Engineer: The target is EspC, an excreted virulence factor from Actinomycetes: MGSGQKRLDEIAGIEFRGKVPATVAAYAKATQRFAHDLARELDAAESAAEAAMGQLKGHPLLRGVDIRARAWWVSRHLREARELVQGVSAEAVKFNVQFRQEFLEAMNEQRSGKRSEYKGKVDL

The starting design is a 66-residue minibinder: QSARQKRMNAIYDEIAKKWDVYIDALEALSDADDEDVEEARAIANEAFRDLVTYPIKHLPKPFKNL

Where do they meet?

Analyst: All structures and binding effects here are computed, not measured. The site is helical and rich in positive charge. The binder's first helix runs along the target from Asp43 and Arg40 past Lys29 to Pro21. Its second helix meets target Val97, Arg100 and Asn108, and its tail loop covers a stretch from target Gln86 to Lys94. Each candidate edits the parent, meaning the best binder so far.

Engineer: Would p.Phe48Val/p.Phe63Tyr bind better or worse than the parent?

Analyst: Neither; predicted binding is about the same. Val48 keeps target Arg100 but loses Val97. In the tail, Tyr63 adds hydrogen bonds to target Gln32, Ser89 and Ala90. Gains and losses may cancel, and the parent stays.

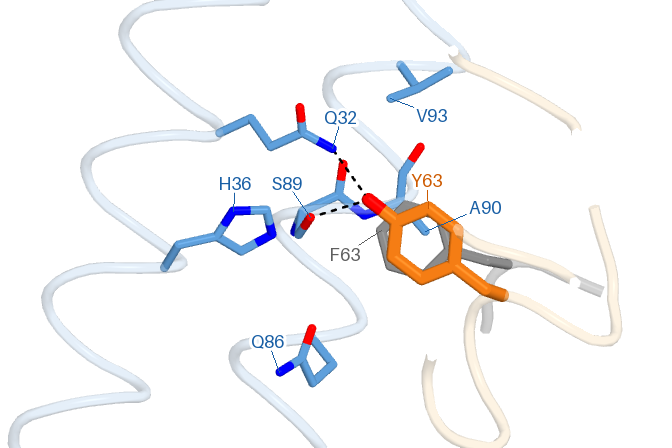
The p.Phe63Tyr edit near target Gln32, Ser89 and Ala90, with the old side chain gray, the new one orange and target residues blue. Only one of the repeated predictions is pictured each time, with dashes for its possible hydrogen bonds; a bond that most other predictions lack is treated as absent in the text.

Engineer: If the parent acquires p.Asp33Gln/p.Pro60Asn, which way does binding move?

Analyst: Probably nowhere; the prediction is flat. Loop residue Asp33 has no stable partner, and glutamine only grazes target Arg111. Asn60 loosens the proline's contact with target Gln86, apparently at little cost.

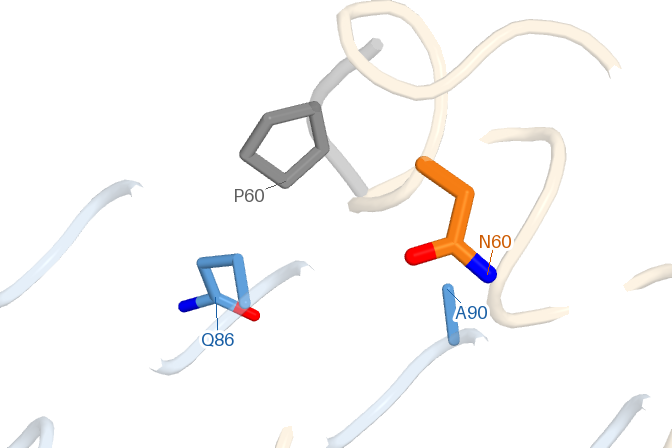
The p.Pro60Asn edit beside target Gln86 and Ala90.

Engineer: Can I order p.Tyr22Ala/p.Phe48Asn without worrying about losing binding?

Analyst: No, binding is predicted to drop. In the parent, Tyr22 rests against target Ala25, and Phe48 against Val97 and Arg100. The candidate cannot be placed reliably on the target. Removing an aromatic ring from each helix may cost too much packing, but neither edit can be blamed alone.

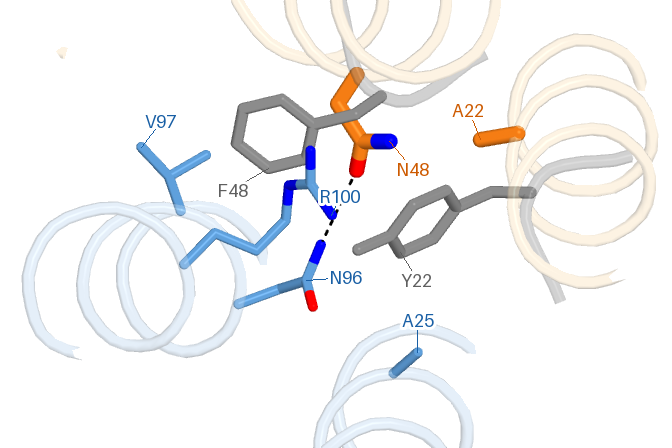
The p.Tyr22Ala/p.Phe48Asn edits with target Ala25, Val97 and Arg100.

Engineer: Should I prioritize p.Ser30Asp/p.Phe48Gln?

Analyst: No particular reason to; modelled binding is unchanged. Asp30 turns a faint first-helix contact into a salt bridge with target Lys19. Gln48 gives up target Val97 but lies against Arg100 and hydrogen-bonds to it. Neither edit is kept.

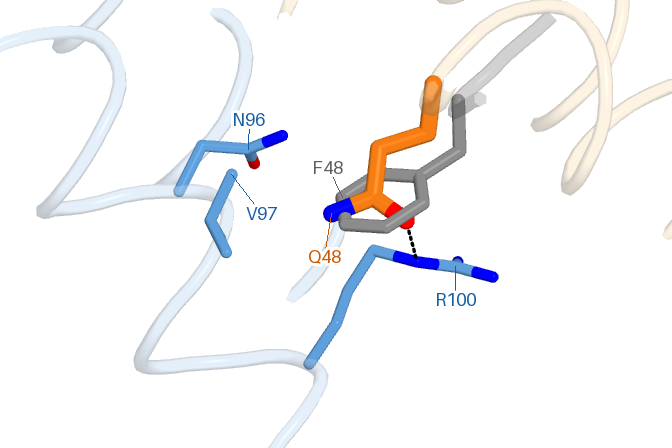
The p.Phe48Gln edit beside target Val97 and Arg100.

Engineer: Does p.Tyr12Met/p.Ile15Gln weaken or strengthen the association?

Analyst: Neither, by prediction. On the first helix, Tyr12 touches target His36, Ala39 and Arg40 and hydrogen-bonds to Gln86. Methionine retains only His36, which binder position 15 lets go. The binder shifts and its Asp13 pairs with target Arg33, perhaps compensating.

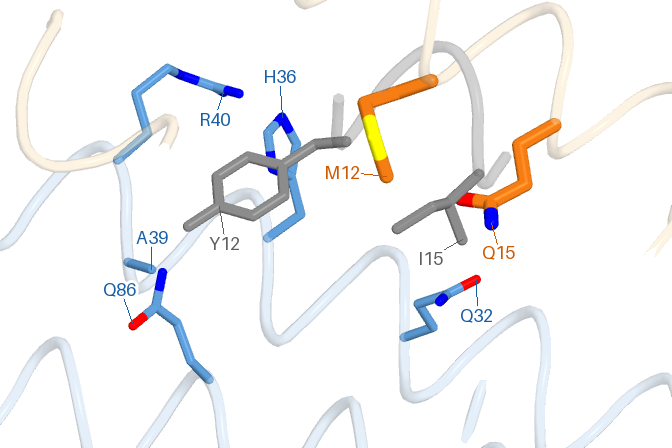
The p.Tyr12Met/p.Ile15Gln edits among target Gln32, His36 and Arg40.

Engineer: What happens to binding with p.Tyr22Arg?

Analyst: It is predicted to deteriorate sharply. The ring that lies against target Ala25 is gone, and no dependable bound arrangement emerges. Lost packing or an added positive charge facing a basic surface could be responsible.

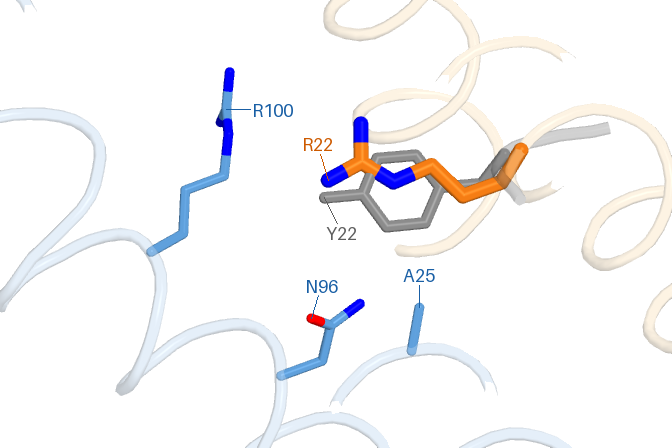
The p.Tyr22Arg edit near target Ala25, Asn96 and Arg100.

Engineer: Would p.Arg41Glu/p.Pro62Ala bind better or worse than the parent?

Analyst: About the same, as modelled. On the second helix, Glu41 loses arginine's hydrogen bond to target Asn108. In the tail, Ala62 keeps target Gln86 but not Gly87. New packing elsewhere, including binder Leu29 against target Arg111, may offset this.

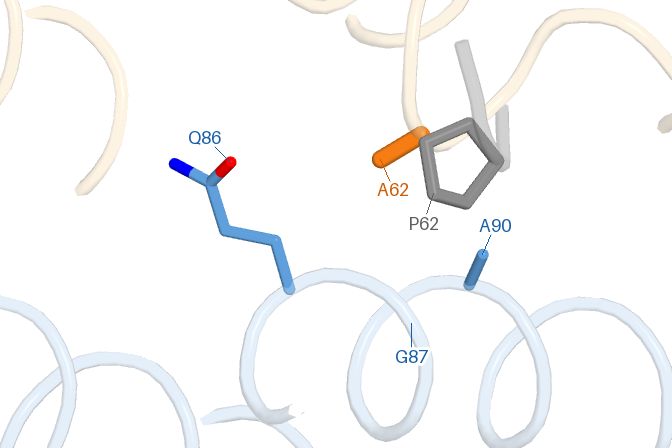
The p.Pro62Ala edit beside target Gln86 and Gly87.

Engineer: Suppose the parent acquires p.Asn9Glu. Where does binding go?

Analyst: It is expected to stay flat. Asn9, on the first helix, hydrogen-bonds to target Arg40. Glutamate has a complementary charge but hardly engages that arginine, and no salt bridge forms.

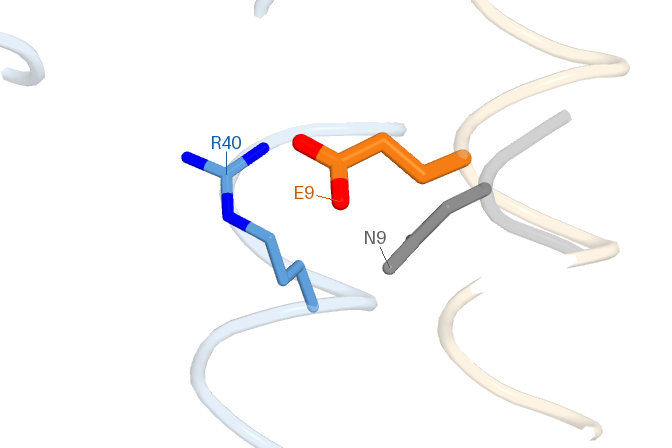
The p.Asn9Glu edit with target Arg40.

Engineer: Can I order p.Ala32Glu without risking binding?

Analyst: Yes, predicted binding holds steady. The loop backbone at Ala32 hydrogen-bonds to target Arg111, whereas Glu32 finds no lasting partner. That bond seems dispensable.

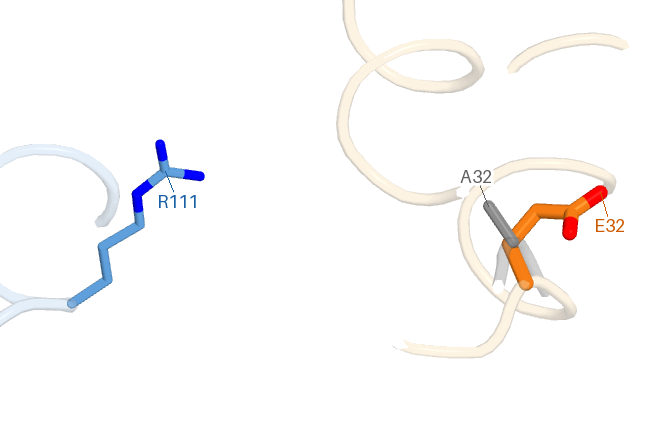
The p.Ala32Glu edit with target Arg111.

Engineer: Does p.Tyr12Asn/p.Pro62Thr deserve priority?

Analyst: Not especially; computed binding is unchanged. Asn12 trades tyrosine's broad contacts for packing and a hydrogen bond with target His36, while Thr62 keeps target Gln86 and loses Gly87. The starting design remains the parent.

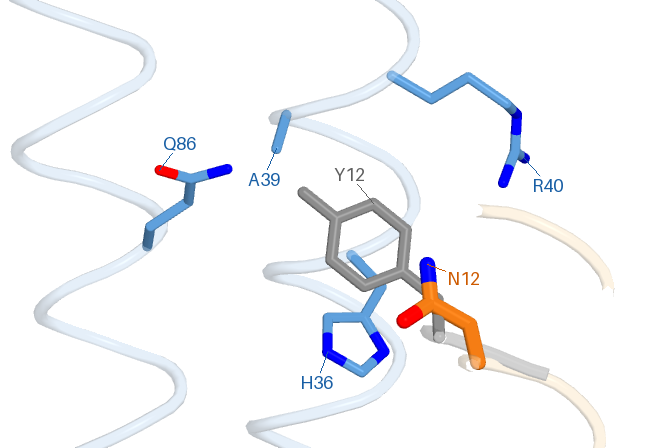
The p.Tyr12Asn edit among target His36, Ala39, Arg40 and Gln86.

Engineer: Does p.Val37Phe weaken or strengthen the association?

Analyst: It strengthens it in the prediction. Val37, on the second helix, scarcely reaches target Arg111, but phenylalanine lies across Asn108, Arg111 and Ser112. The larger ring plausibly fills a gap, offering a flat face to the arginine's long side chain. Binder Trp19, Ile23 and Leu26 also gain packing. This candidate becomes the parent.

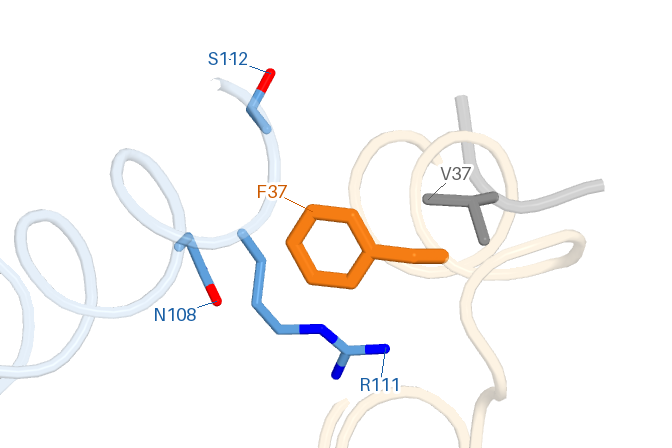
The p.Val37Phe edit beside target Asn108, Arg111 and Ser112.

Engineer: What happens when the binder carries p.Asp33Ser/p.Phe37Val?

Analyst: Predicted binding deteriorates. Position 33 only brushes target Arg111 either way. Val37 touches that arginine but loses Asn108 and Ser112, and the first helix's extra packing disappears. Since this reverses the previous edit, losing the ring is the likely cause. Phe37 stays.

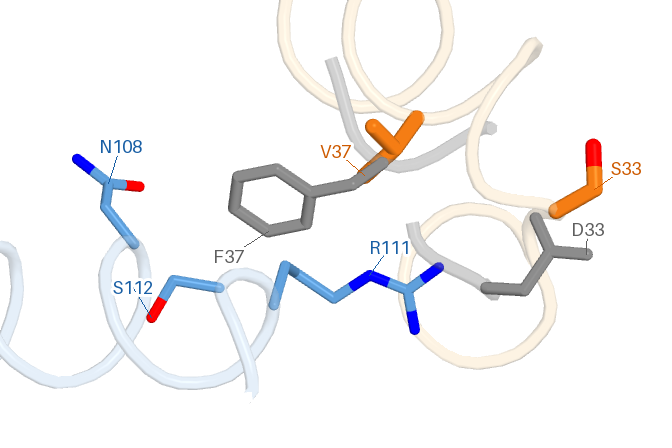
The p.Asp33Ser/p.Phe37Val edits near target Asn108, Arg111 and Ser112.

Engineer: Would p.Arg41Glu alone bind better or worse than this parent?

Analyst: Worse, by prediction. Arg41 now rests against target Asn108 and forms a salt bridge with Glu109. Glutamate loses the bridge and may be repelled. The starting design lacks that bridge, which could explain why the same edit passes there alongside p.Pro62Ala. Arg41 stays.

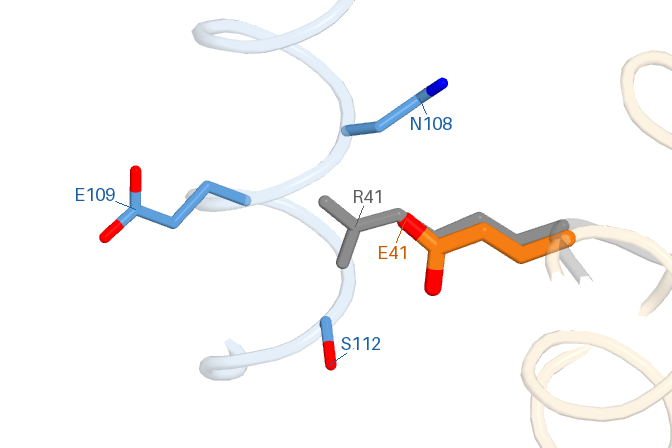
The p.Arg41Glu edit near target Asn108 and Glu109.

Engineer: If the parent takes on p.Asn9Asp/p.Glu38Asp, which way does binding move?

Analyst: Upward, the prediction says. Asp9 replaces a hydrogen bond to target Arg40 with a salt bridge and also hydrogen-bonds to His36. Its shorter reach may fit better than glutamate's, though the parents differ. Asp38, on the second helix, loses a hydrogen bond to target Ser112. Their separate effects are unknown, and both carry forward.

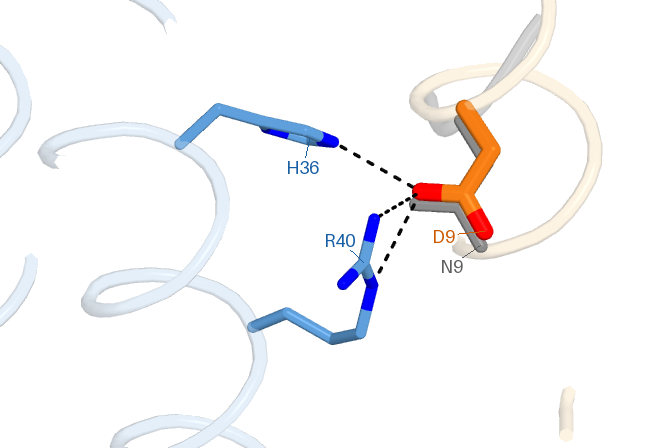
The p.Asn9Asp edit with target His36 and Arg40.

Engineer: Can I order p.Asp9Pro/p.Phe63Leu without fear of losing binding?

Analyst: No, a large drop is predicted. Pro9 touches target Arg40 but loses both polar bonds, and proline can distort a helix. Leu63 meets target Gln86 instead of Ser89 and Ala90. Binder Arg4 also loses its salt bridge to target Asp43. Either edit could contribute, and neither is kept.

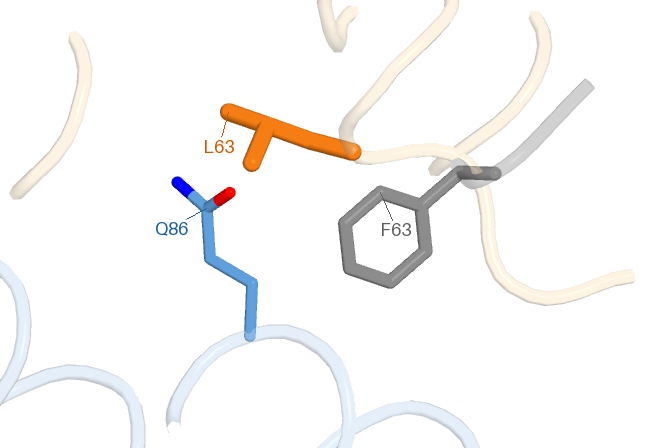
The p.Phe63Leu edit near target Gln86, with the old binder laid onto the new pose.

Engineer: Should I prioritize p.Pro62Ala by itself?

Analyst: No particular reason to; expected binding is unchanged. Alanine leaves target Gln86 and only skims Ala90, again suggesting that this tail proline contributes little. The parent stays.

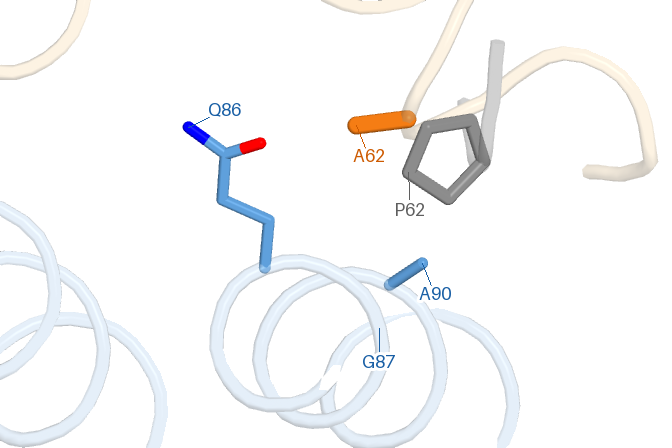
The p.Pro62Ala edit near target Gln86, Gly87 and Ala90.

Engineer: Does p.Ala16Asp/p.Pro55Gln weaken or strengthen the association?

Analyst: It strengthens it greatly, as modelled. On the first helix, Ala16 hardly reaches target Lys29 and Arg33, while aspartate lies against the lysine and forms a salt bridge with the arginine. Pro55 has no regular partner, whereas Gln55 hydrogen-bonds to target Gln32 and may suit the second helix better. Binder Asp13 and Asp34 gain salt bridges too. The credit belongs to the pair, and both enter the parent.

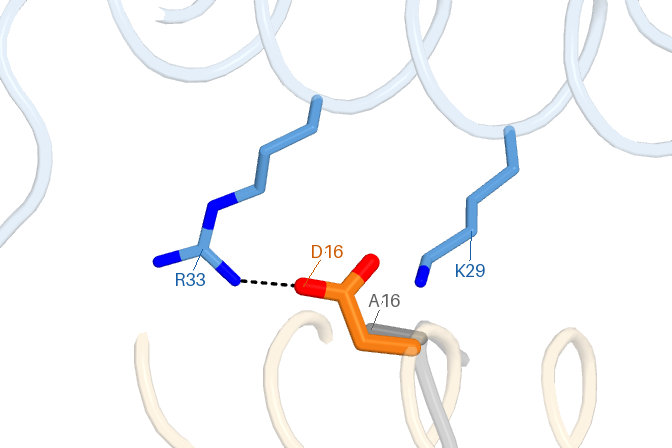
The p.Ala16Asp edit with target Lys29 and Arg33.

Engineer: What happens to binding with p.Ile23Lys/p.Leu26Phe?

Analyst: It is predicted to fall steeply. These first-helix residues cover a small nonpolar patch. Lys23 keeps target Ala25, loses Ala26 and brings positive charge close to Lys29. Phe26 keeps target Pro21 but swaps Ala22 for Leu104. Repulsion, extra bulk or both may explain it, and the parent stays.

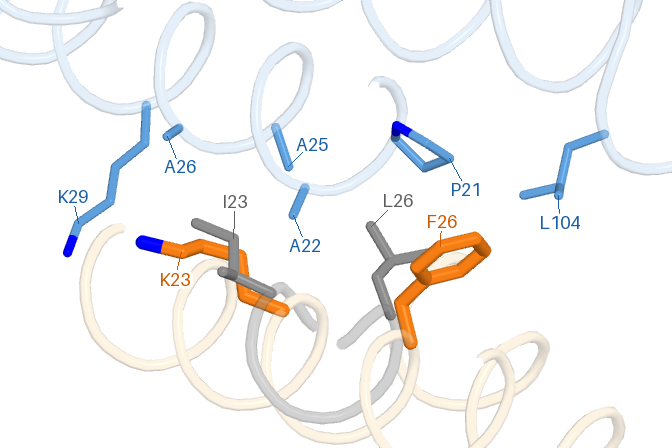
The p.Ile23Lys/p.Leu26Phe edits among target Pro21, Ala25, Lys29 and Leu104.

Engineer: Which design comes out best overall?

Analyst: The one carrying p.Asn9Asp/p.Ala16Asp/p.Val37Phe/p.Glu38Asp/p.Pro55Gln, with a confidently modelled interface and far better predicted binding than the start: QSARQKRMDAIYDEIDKKWDVYIDALEALSDADDEDFDEARAIANEAFRDLVTYQIKHLPKPFKNL

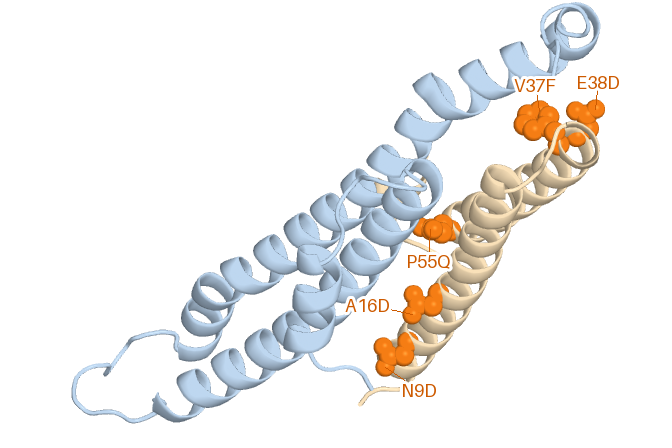
The whole final complex, with the target pale blue, the binder pale orange and side chains that differ from the start as orange spheres.

Engineer: So what does this target want from a binder?

Analyst: The predictions favor acidic side chains around a nonpolar center. On the first helix, Asp9 pairs with target Arg40, Asp13 and Asp16 with target Arg33, and Asp20 with target Lys29. Further along, binder Asp31, Asp34 and Asp38 pair with target Lys19, Arg111 and Arg115, respectively. Placement seems to matter, since glutamate at binder position 9 or 32 brings no gain. Where the target is acidic, arginines suit it: binder Arg4 meets target Asp43, and binder Arg41 meets target Glu105 and Glu109.

In the center, binder Trp19, Tyr22, Ile23 and Leu26 cover the target's alanine-rich patch, and Gln55 offers a hydrogen bond to target Gln32. An aromatic ring at binder position 37 is the one gain traced to a single edit, while position 63 keeps its contacts as phenylalanine or tyrosine. Binder positions 12, 60 and 62 appear tolerant.

The predictions argue against arginine at binder position 22, shrinking Phe37, and reversing Arg41's charge once it has an acidic partner. Lys23 with Phe26, Pro9 with Leu63, and Ala22 with Asn48 are also disfavored in the binder, though only as pairs.